Biochemist: Which surface of the target does this nanobody cover?

Structural biologist: A mostly helical face of the ProP effector from Niveibacterium, with some adjoining loops. Every structure and change in binding here comes from a model's prediction, not from measurement.

Biochemist: We number each chain sequentially, without an antibody scheme. The target is: MFRAWQPLAIGVDKQLIALHPEFPVKALKTALLIHTRSLPYYRNMAKATQRFALDGSIAGEVTDQQRKYASEQIGEIQRKRAEARRAAEEAEKARKAEELRQQKLQLLVSKFGGDKT

The starting nanobody, our first template, is: QLQLVESGGGLVQAGGSMRLSCAASGSIIAYWMGWHRQAPGKQRELVAAIMDDLTNYEDSVKGRFTISRDNTKNTVYLQMNSLKVEDTAVYYCARDPPIIGPPEYWGQGTQVTVSS

Backbone model:
Amino acid sequence: MFRAWQPLAIGVDKQLIALHPEFPVKALKTALLIHTRSLPYYRNMAKATQRFALDGSIAGEVTDQQRKYASEQIGEIQRKRAEARRAAEEAEKARKAEELRQQKLQLLVSKFGGDKT
Amino acid sequence: QLQLVESGGGLVQAGGSMRLSCAASGSIIAYWMGWHRQAPGKQRELVAAIMDDLTNYEDSVKGRFTISRDNTKNTVYLQMNSLKVEDTAVYYCARDPPIIGPPEYWGQGTQVTVSS
Repeated sequence: MFRAWQPLAIGVDKQLIALHPEFPVKALKTALLIHTRSLPYYRNMAKATQRFALDGSIAGEVTDQQRKYASEQIGEIQRKRAEARRAAEEAEKARKAEELRQQKLQLLVSKFGGDKT
Repeated sequence: QLQLVESGGGLVQAGGSMRLSCAASGSIIAYWMGWHRQAPGKQRELVAAIMDDLTNYEDSVKGRFTISRDNTKNTVYLQMNSLKVEDTAVYYCARDPPIIGPPEYWGQGTQVTVSS
């Protein structure tokens, strides 16, 4: 259980393995990798001074270098998200422009293509 | 203190291949070892990470880069294929604390320059 994205103590993986011996160790380690590289975790890490054990007790510190690294990762994640959003917006604009072009062509065909007499 | 020493960088033409090495002065077993890169004017980004038989890759390098290790030499490798100009960066080796990142040990970096 991860409390409010608090910075985790060194050795928390061993604590989790001991508490949950029925869980696959590789899956647990992968989940911790994903969790500790997430935007909410970095946001808390960038502001934090202390790390926490699973029971909520203080167990270690966050260094200035680690806070700086977290701040850098926040910026990188946000940059990648903005790039992805711009790409999706440009694709949607292109799709709508093509739809409009097809609608205008269909309207012209209906107005003039059927005029026999 | 753990020391990490990168080697294998240099100049390569686009489409080429290069292999980076990271020699550790201590054990790499059961630690996330990672390759990070920092392009000019940008922040460091994780490129690839390995722990035991688990690997993780940044999307832009997936299928082109392969991270591997030799536990008997305490060495991590990054095989980079189909290199692009945008792969130009200083590449850093790093070791996380057990599972919990951010990295606690960094190498000095090796320059990779991809020319068109």

Summarise what W32->L + E58->Q + I99->F does to binding.

Structural biologist: Predicted binding is about the same, so the template stays. The start has no reliable pose for comparison. In the variant, CDR1's L32 rests on target L33, CDR2's Q58 grazes target K80, and CDR3's F99 meets target D13, K29 and L32.

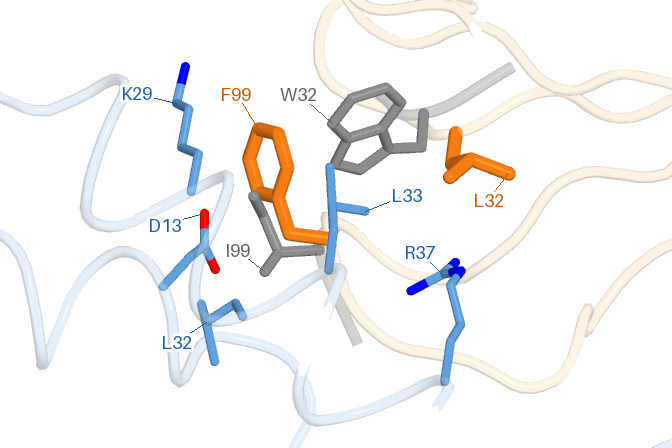
I99->F + W32->L near target D13, K29, L32, L33 and R37, with old side chains gray, new ones orange and target residues blue. Only one of the repeated predictions is pictured each time, with dashes for its possible hydrogen bonds; the text follows the consensus of the predictions, so the two can differ.

Biochemist: Would N56->G + D96->N hurt the binder's grip?

Structural biologist: Yes, it is predicted to weaken it. CDR2 loses a side chain and CDR3 a negative charge, but neither design is placed reliably, so contacts cannot explain why.

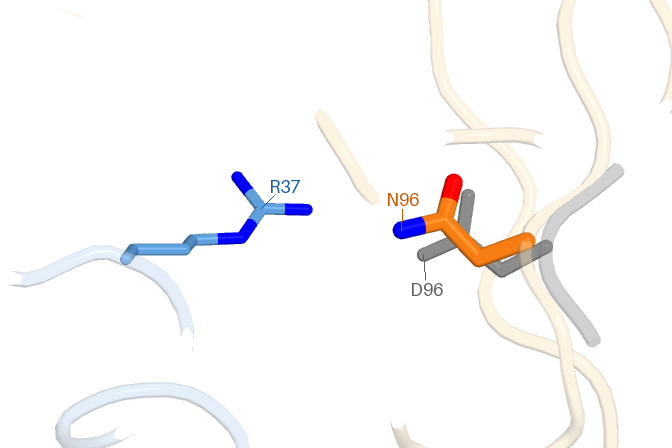
D96->N beside target R37.

Biochemist: Does D96->Q + I100->E make a weaker binder?

Structural biologist: Yes, weaker in the model. One CDR3 position loses an acid and another trades a hydrophobic side chain for one. The pose remains uncertain, as does the cause.

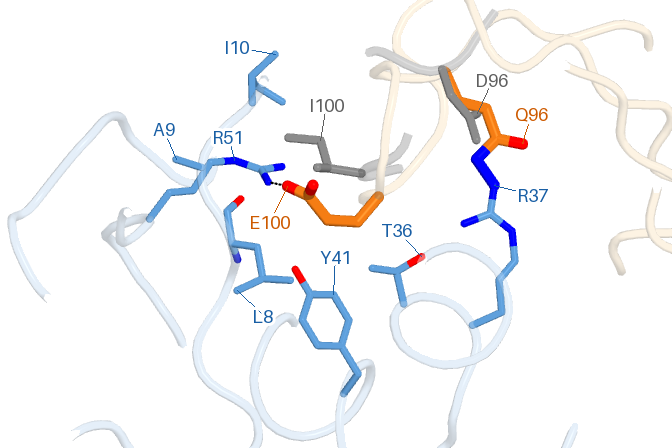
I100->E + D96->Q near target L8, I10, T36 and R37.

Biochemist: Which direction does binding move with N56->L + P98->E + I99->V?

Structural biologist: Upward in the prediction, and this becomes the template. A credible pose emerges, with binder L56 against target L33 and binder V99 against target D13, K29 and L32. In CDR3, E98 lies on target I10 and forms a salt bridge with target K14, which may outweigh repulsion from target D13 nearby. No mutation is isolated here.

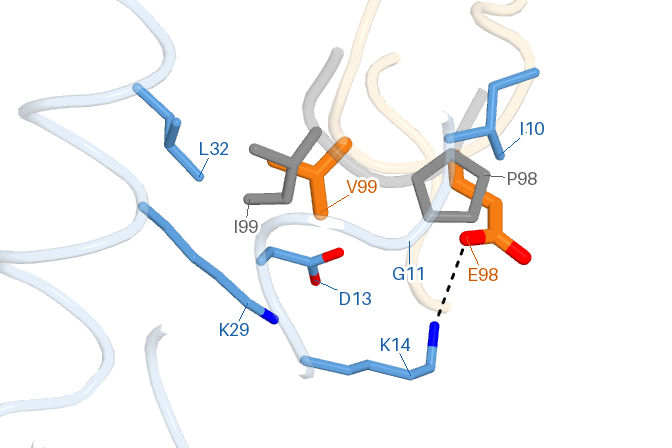
I99->V + P98->E near target I10, D13, K14, K29 and L32.

Biochemist: Is it true that M51->V + V99->L + P102->E leaves binding unaffected?

Structural biologist: No, predicted binding drops sharply, and the pose becomes unreliable. In the template, CDR2's M51 touches target K29, as does binder V99, while CDR3's P102 nestles against target M45, Q66 and Y69. A charge may fit poorly where that ring sits, though the other mutations could contribute.

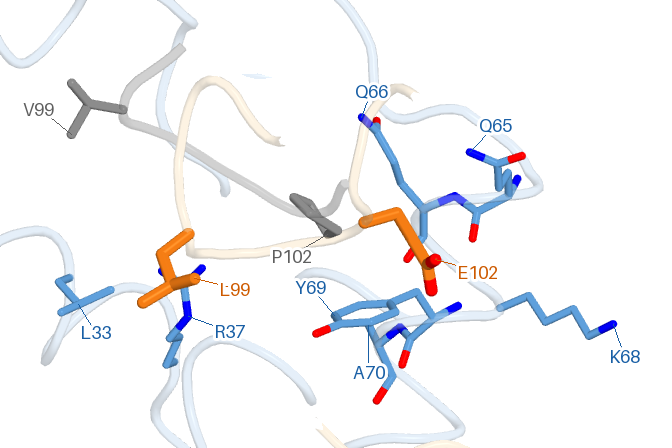
V99->L + P102->E laid onto the template's pose, near target L33, R37, Q66 and Y69.

Biochemist: What does P103->T do to affinity?

Structural biologist: It greatly reduces predicted affinity. CDR3's P103 lies against target Y69, and with threonine no dependable pose remains. Proline packs well on aromatic rings and restrains the backbone, so both effects may be lost.

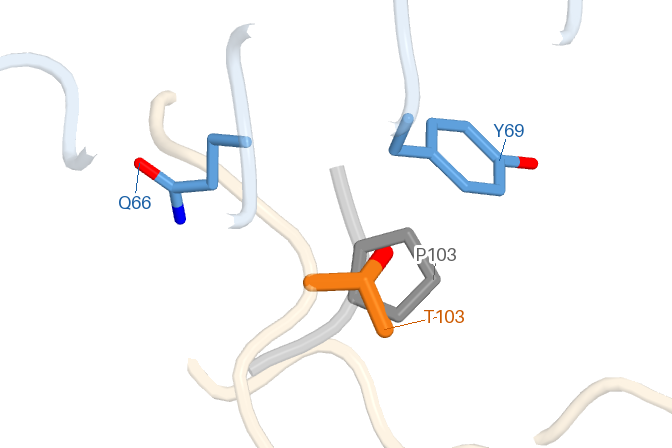
P103->T laid onto the template's pose, beside target Q66 and Y69.

Biochemist: Summarise the consequence of W32->L + E58->D + P97->E.

Structural biologist: Much reduced binding is predicted, with no clear placement. The template has W32 on target L33, E58 paired with target K80, and CDR3's P97 on target I10. Aspartate may be too short for that salt bridge, and glutamate may suit the nonpolar isoleucine poorly.

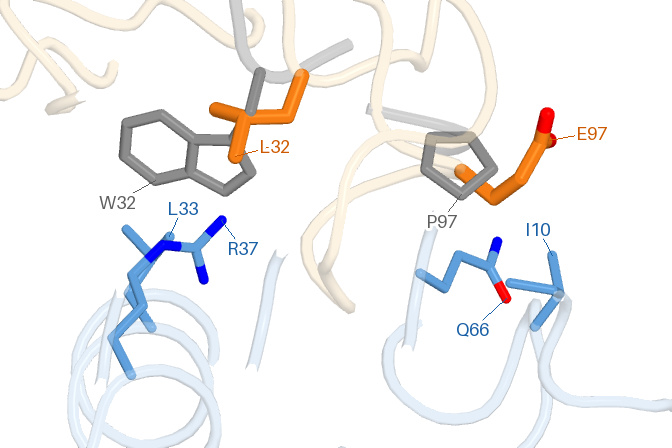
W32->L + P97->E near target I10, L33, R37 and Q66.

Biochemist: Would W32->S hurt the grip?

Structural biologist: No, it improves the modelled grip and is carried into the template. Tryptophan's packing on target L33 gives way to a serine hydrogen bond with target R37. Binder M51 and L54 now reach target L33, and L54 also meets target K29, while binder L56 and V99 lose their packing on those two residues, respectively. The smaller side chain may let CDR2 settle differently.

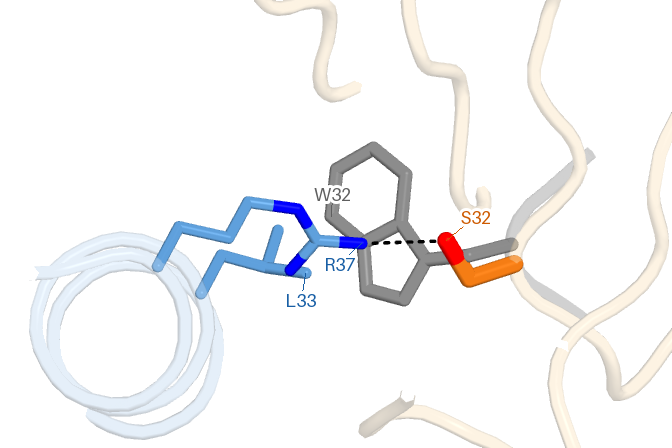
W32->S beside target L33 and R37.

Biochemist: Is the nanobody a weaker binder with M51->V + E58->D + P103->T?

Structural biologist: Yes, far weaker by prediction, and its position is uncertain. In the template these residues contact target K29 and L33, K80, and Q65 and Y69, respectively. P103->T is damaging alone in the previous template, so it may suffice here.

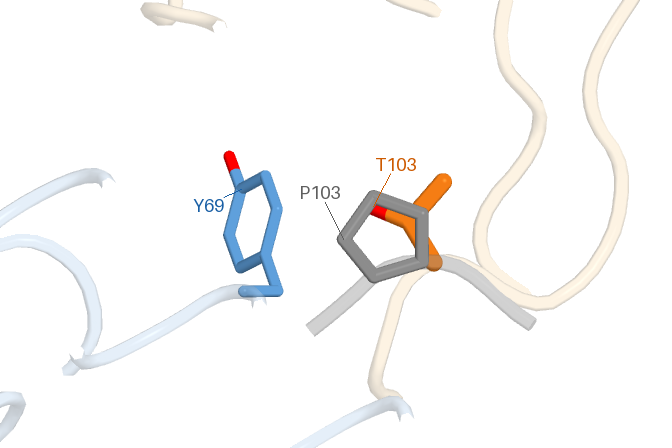
P103->T beside target Y69.

Biochemist: Which way does binding go with L56->Q + I100->E?

Structural biologist: Steeply downward in the model, leaving no trustworthy pose. Binder L56 only brushes target L33 and R37, whereas binder I100 sits against target L8 and T36. Putting a charge into that packed spot seems the likelier cause.

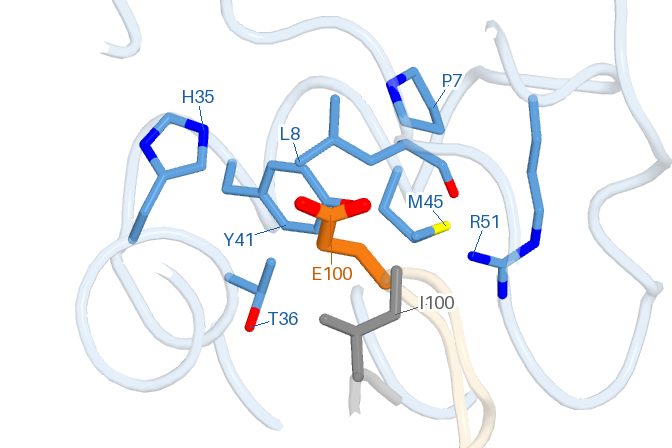
I100->E laid onto the template's pose, near target L8, T36, Y41 and R51.

Biochemist: Is binding unaffected by G101->D?

Structural biologist: No, computed binding falls a long way, and the binder cannot be placed reliably. This CDR3 glycine hydrogen-bonds through its backbone to target R51. An acid might seem a good partner for arginine, but the loop probably needs glycine's small size or backbone freedom.

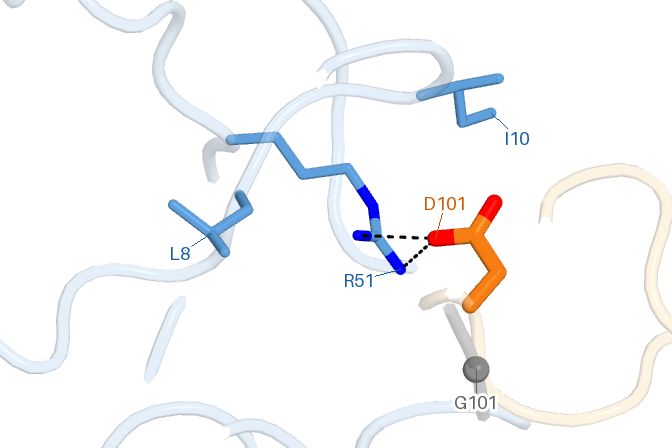
G101->D near target L8, I10 and R51.

Biochemist: What happens to affinity with E58->R + I100->L + E104->T?

Structural biologist: Predicted affinity falls heavily, with no convincing pose. Arginine replaces the partner of target K80 with a like charge, and leucine reshapes the side chain lying on target L8 and T36. Either could matter, whereas CDR3's E104 hardly reaches target Q65.

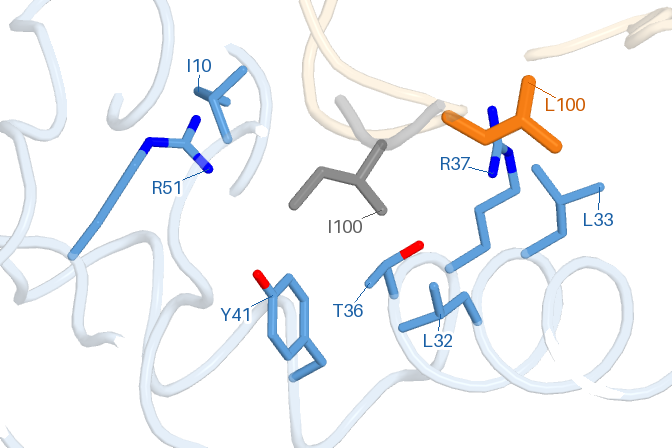
I100->L laid onto the template's pose, near target I10, L33, T36 and Y41.

Biochemist: Sum up the effect of E98->D + V99->L.

Structural biologist: Predicted binding is essentially unaltered, so the template stays. Aspartate keeps the salt bridge to target K14 and adds a hydrogen bond to the backbone of target G11. Leucine trades valine's contact with target D13 for target K29, L32 and L33, plus a backbone hydrogen bond to target R37. Binder L56 regains target L33, but binder M51 loses its packing, so gains and losses may cancel.

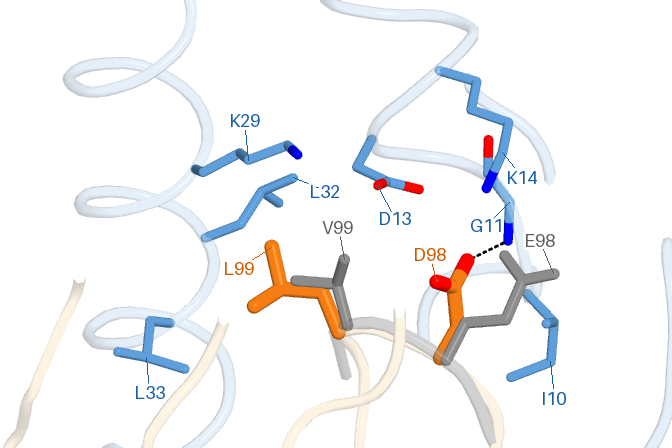
V99->L + E98->D near target G11, K14, K29, L32 and L33.

Biochemist: Would M51->W loosen the grip?

Structural biologist: Yes, weaker binding is expected. Tryptophan keeps methionine's contacts with target K29 and L33 and adds target D13 and L32, but binder I100 comes off target L8. The bulky ring may gain its contacts at the expense of CDR3's fit.

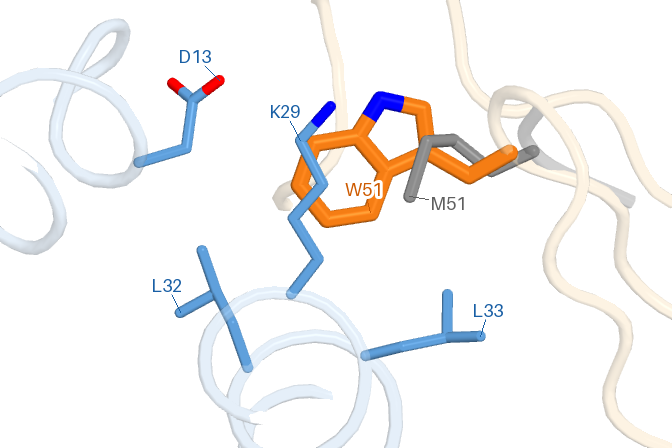
M51->W near target D13, K29, L32 and L33.

Biochemist: Does P102->G give a weaker binder?

Structural biologist: Yes, much weaker in the prediction. Proline fits against target M45, Q66 and Y69, with a backbone hydrogen bond to Q66, while glycine only skims the latter two. Binder S32, E98 and I100 also lose contacts with target R37, I10 and L8, respectively, suggesting that the ring organises more than its own site.

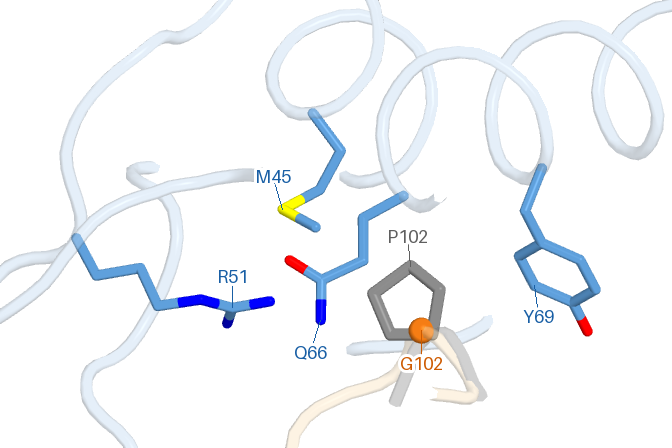
P102->G near target M45, R51, Q66 and Y69.

Biochemist: Which direction does binding take with L56->N + V99->I?

Structural biologist: Upward, the model predicts, and this becomes the template. Binder position 56 stays marginal, with asparagine just brushing target R37. Isoleucine keeps valine's contact with target D13 and adds target K29, perhaps through its extra carbon. However, binder M51 loses target K29 and L33, and binder L54 loses target L33, so contacts explain the gain only partly.

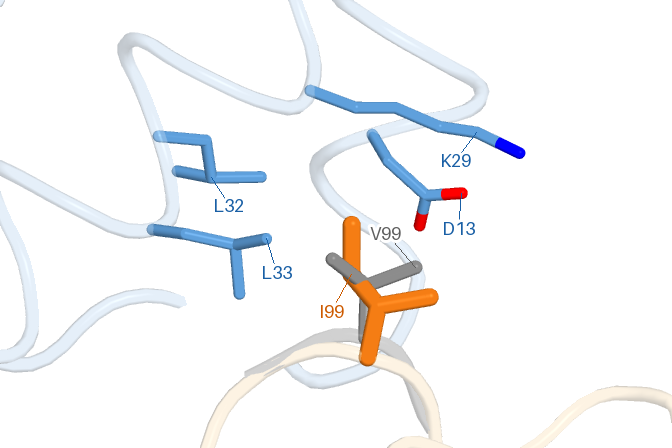
V99->I near target D13, K29, L32 and L33.

Biochemist: Which design is best overall?

Structural biologist: That last template, which has a confident interface and far better predicted binding than the start. Positions 56 and 99 are back to their starting residues, leaving W32->S + P98->E as the net change. Its sequence is: QLQLVESGGGLVQAGGSMRLSCAASGSIIAYSMGWHRQAPGKQRELVAAIMDDLTNYEDSVKGRFTISRDNTKNTVYLQMNSLKVEDTAVYYCARDPEIIGPPEYWGQGTQVTVSS

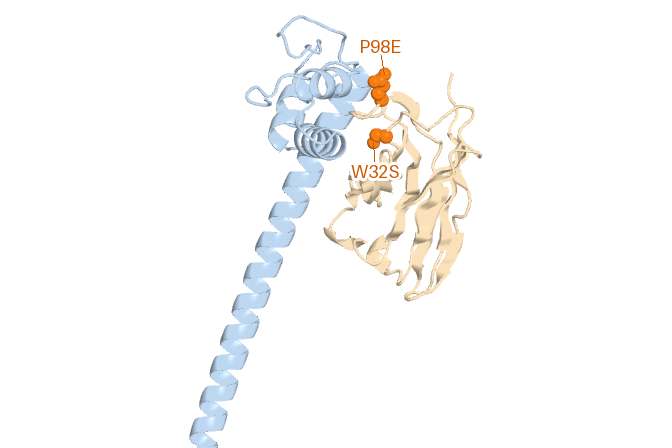
The whole final complex, with the target pale blue, the binder pale orange and the side chains of W32->S + P98->E as orange spheres.

Biochemist: What does this target want from a binder?

Structural biologist: The predictions favor a closely fitted CDR3: P97 on target I10, an acid at 98 for target K14, an aliphatic residue at 99, and I100 on target L8 and T36. Single mutations most clearly support keeping binder G101 by target R51, and binder P102 and P103 against target Y69. In CDR1, they favor a small, polar serine at 32 facing target R37.

Around that core, binder D52, D53, E45 and E58 pair with target K29, K26 and, for the last two, K80. In the framework, R44 pairs with target E72, while H36 and W106 rest on target Y69. Of these binder positions only 58 is varied, and never alone.

The predictions argue against tryptophan at binder position 51 and against disturbing the glycine and prolines at 101 to 103. Less certainly, since the mutations come in combinations, they disfavor acids at binder positions 97, 100 and 102, and shortening the acid at 58 or reversing its charge.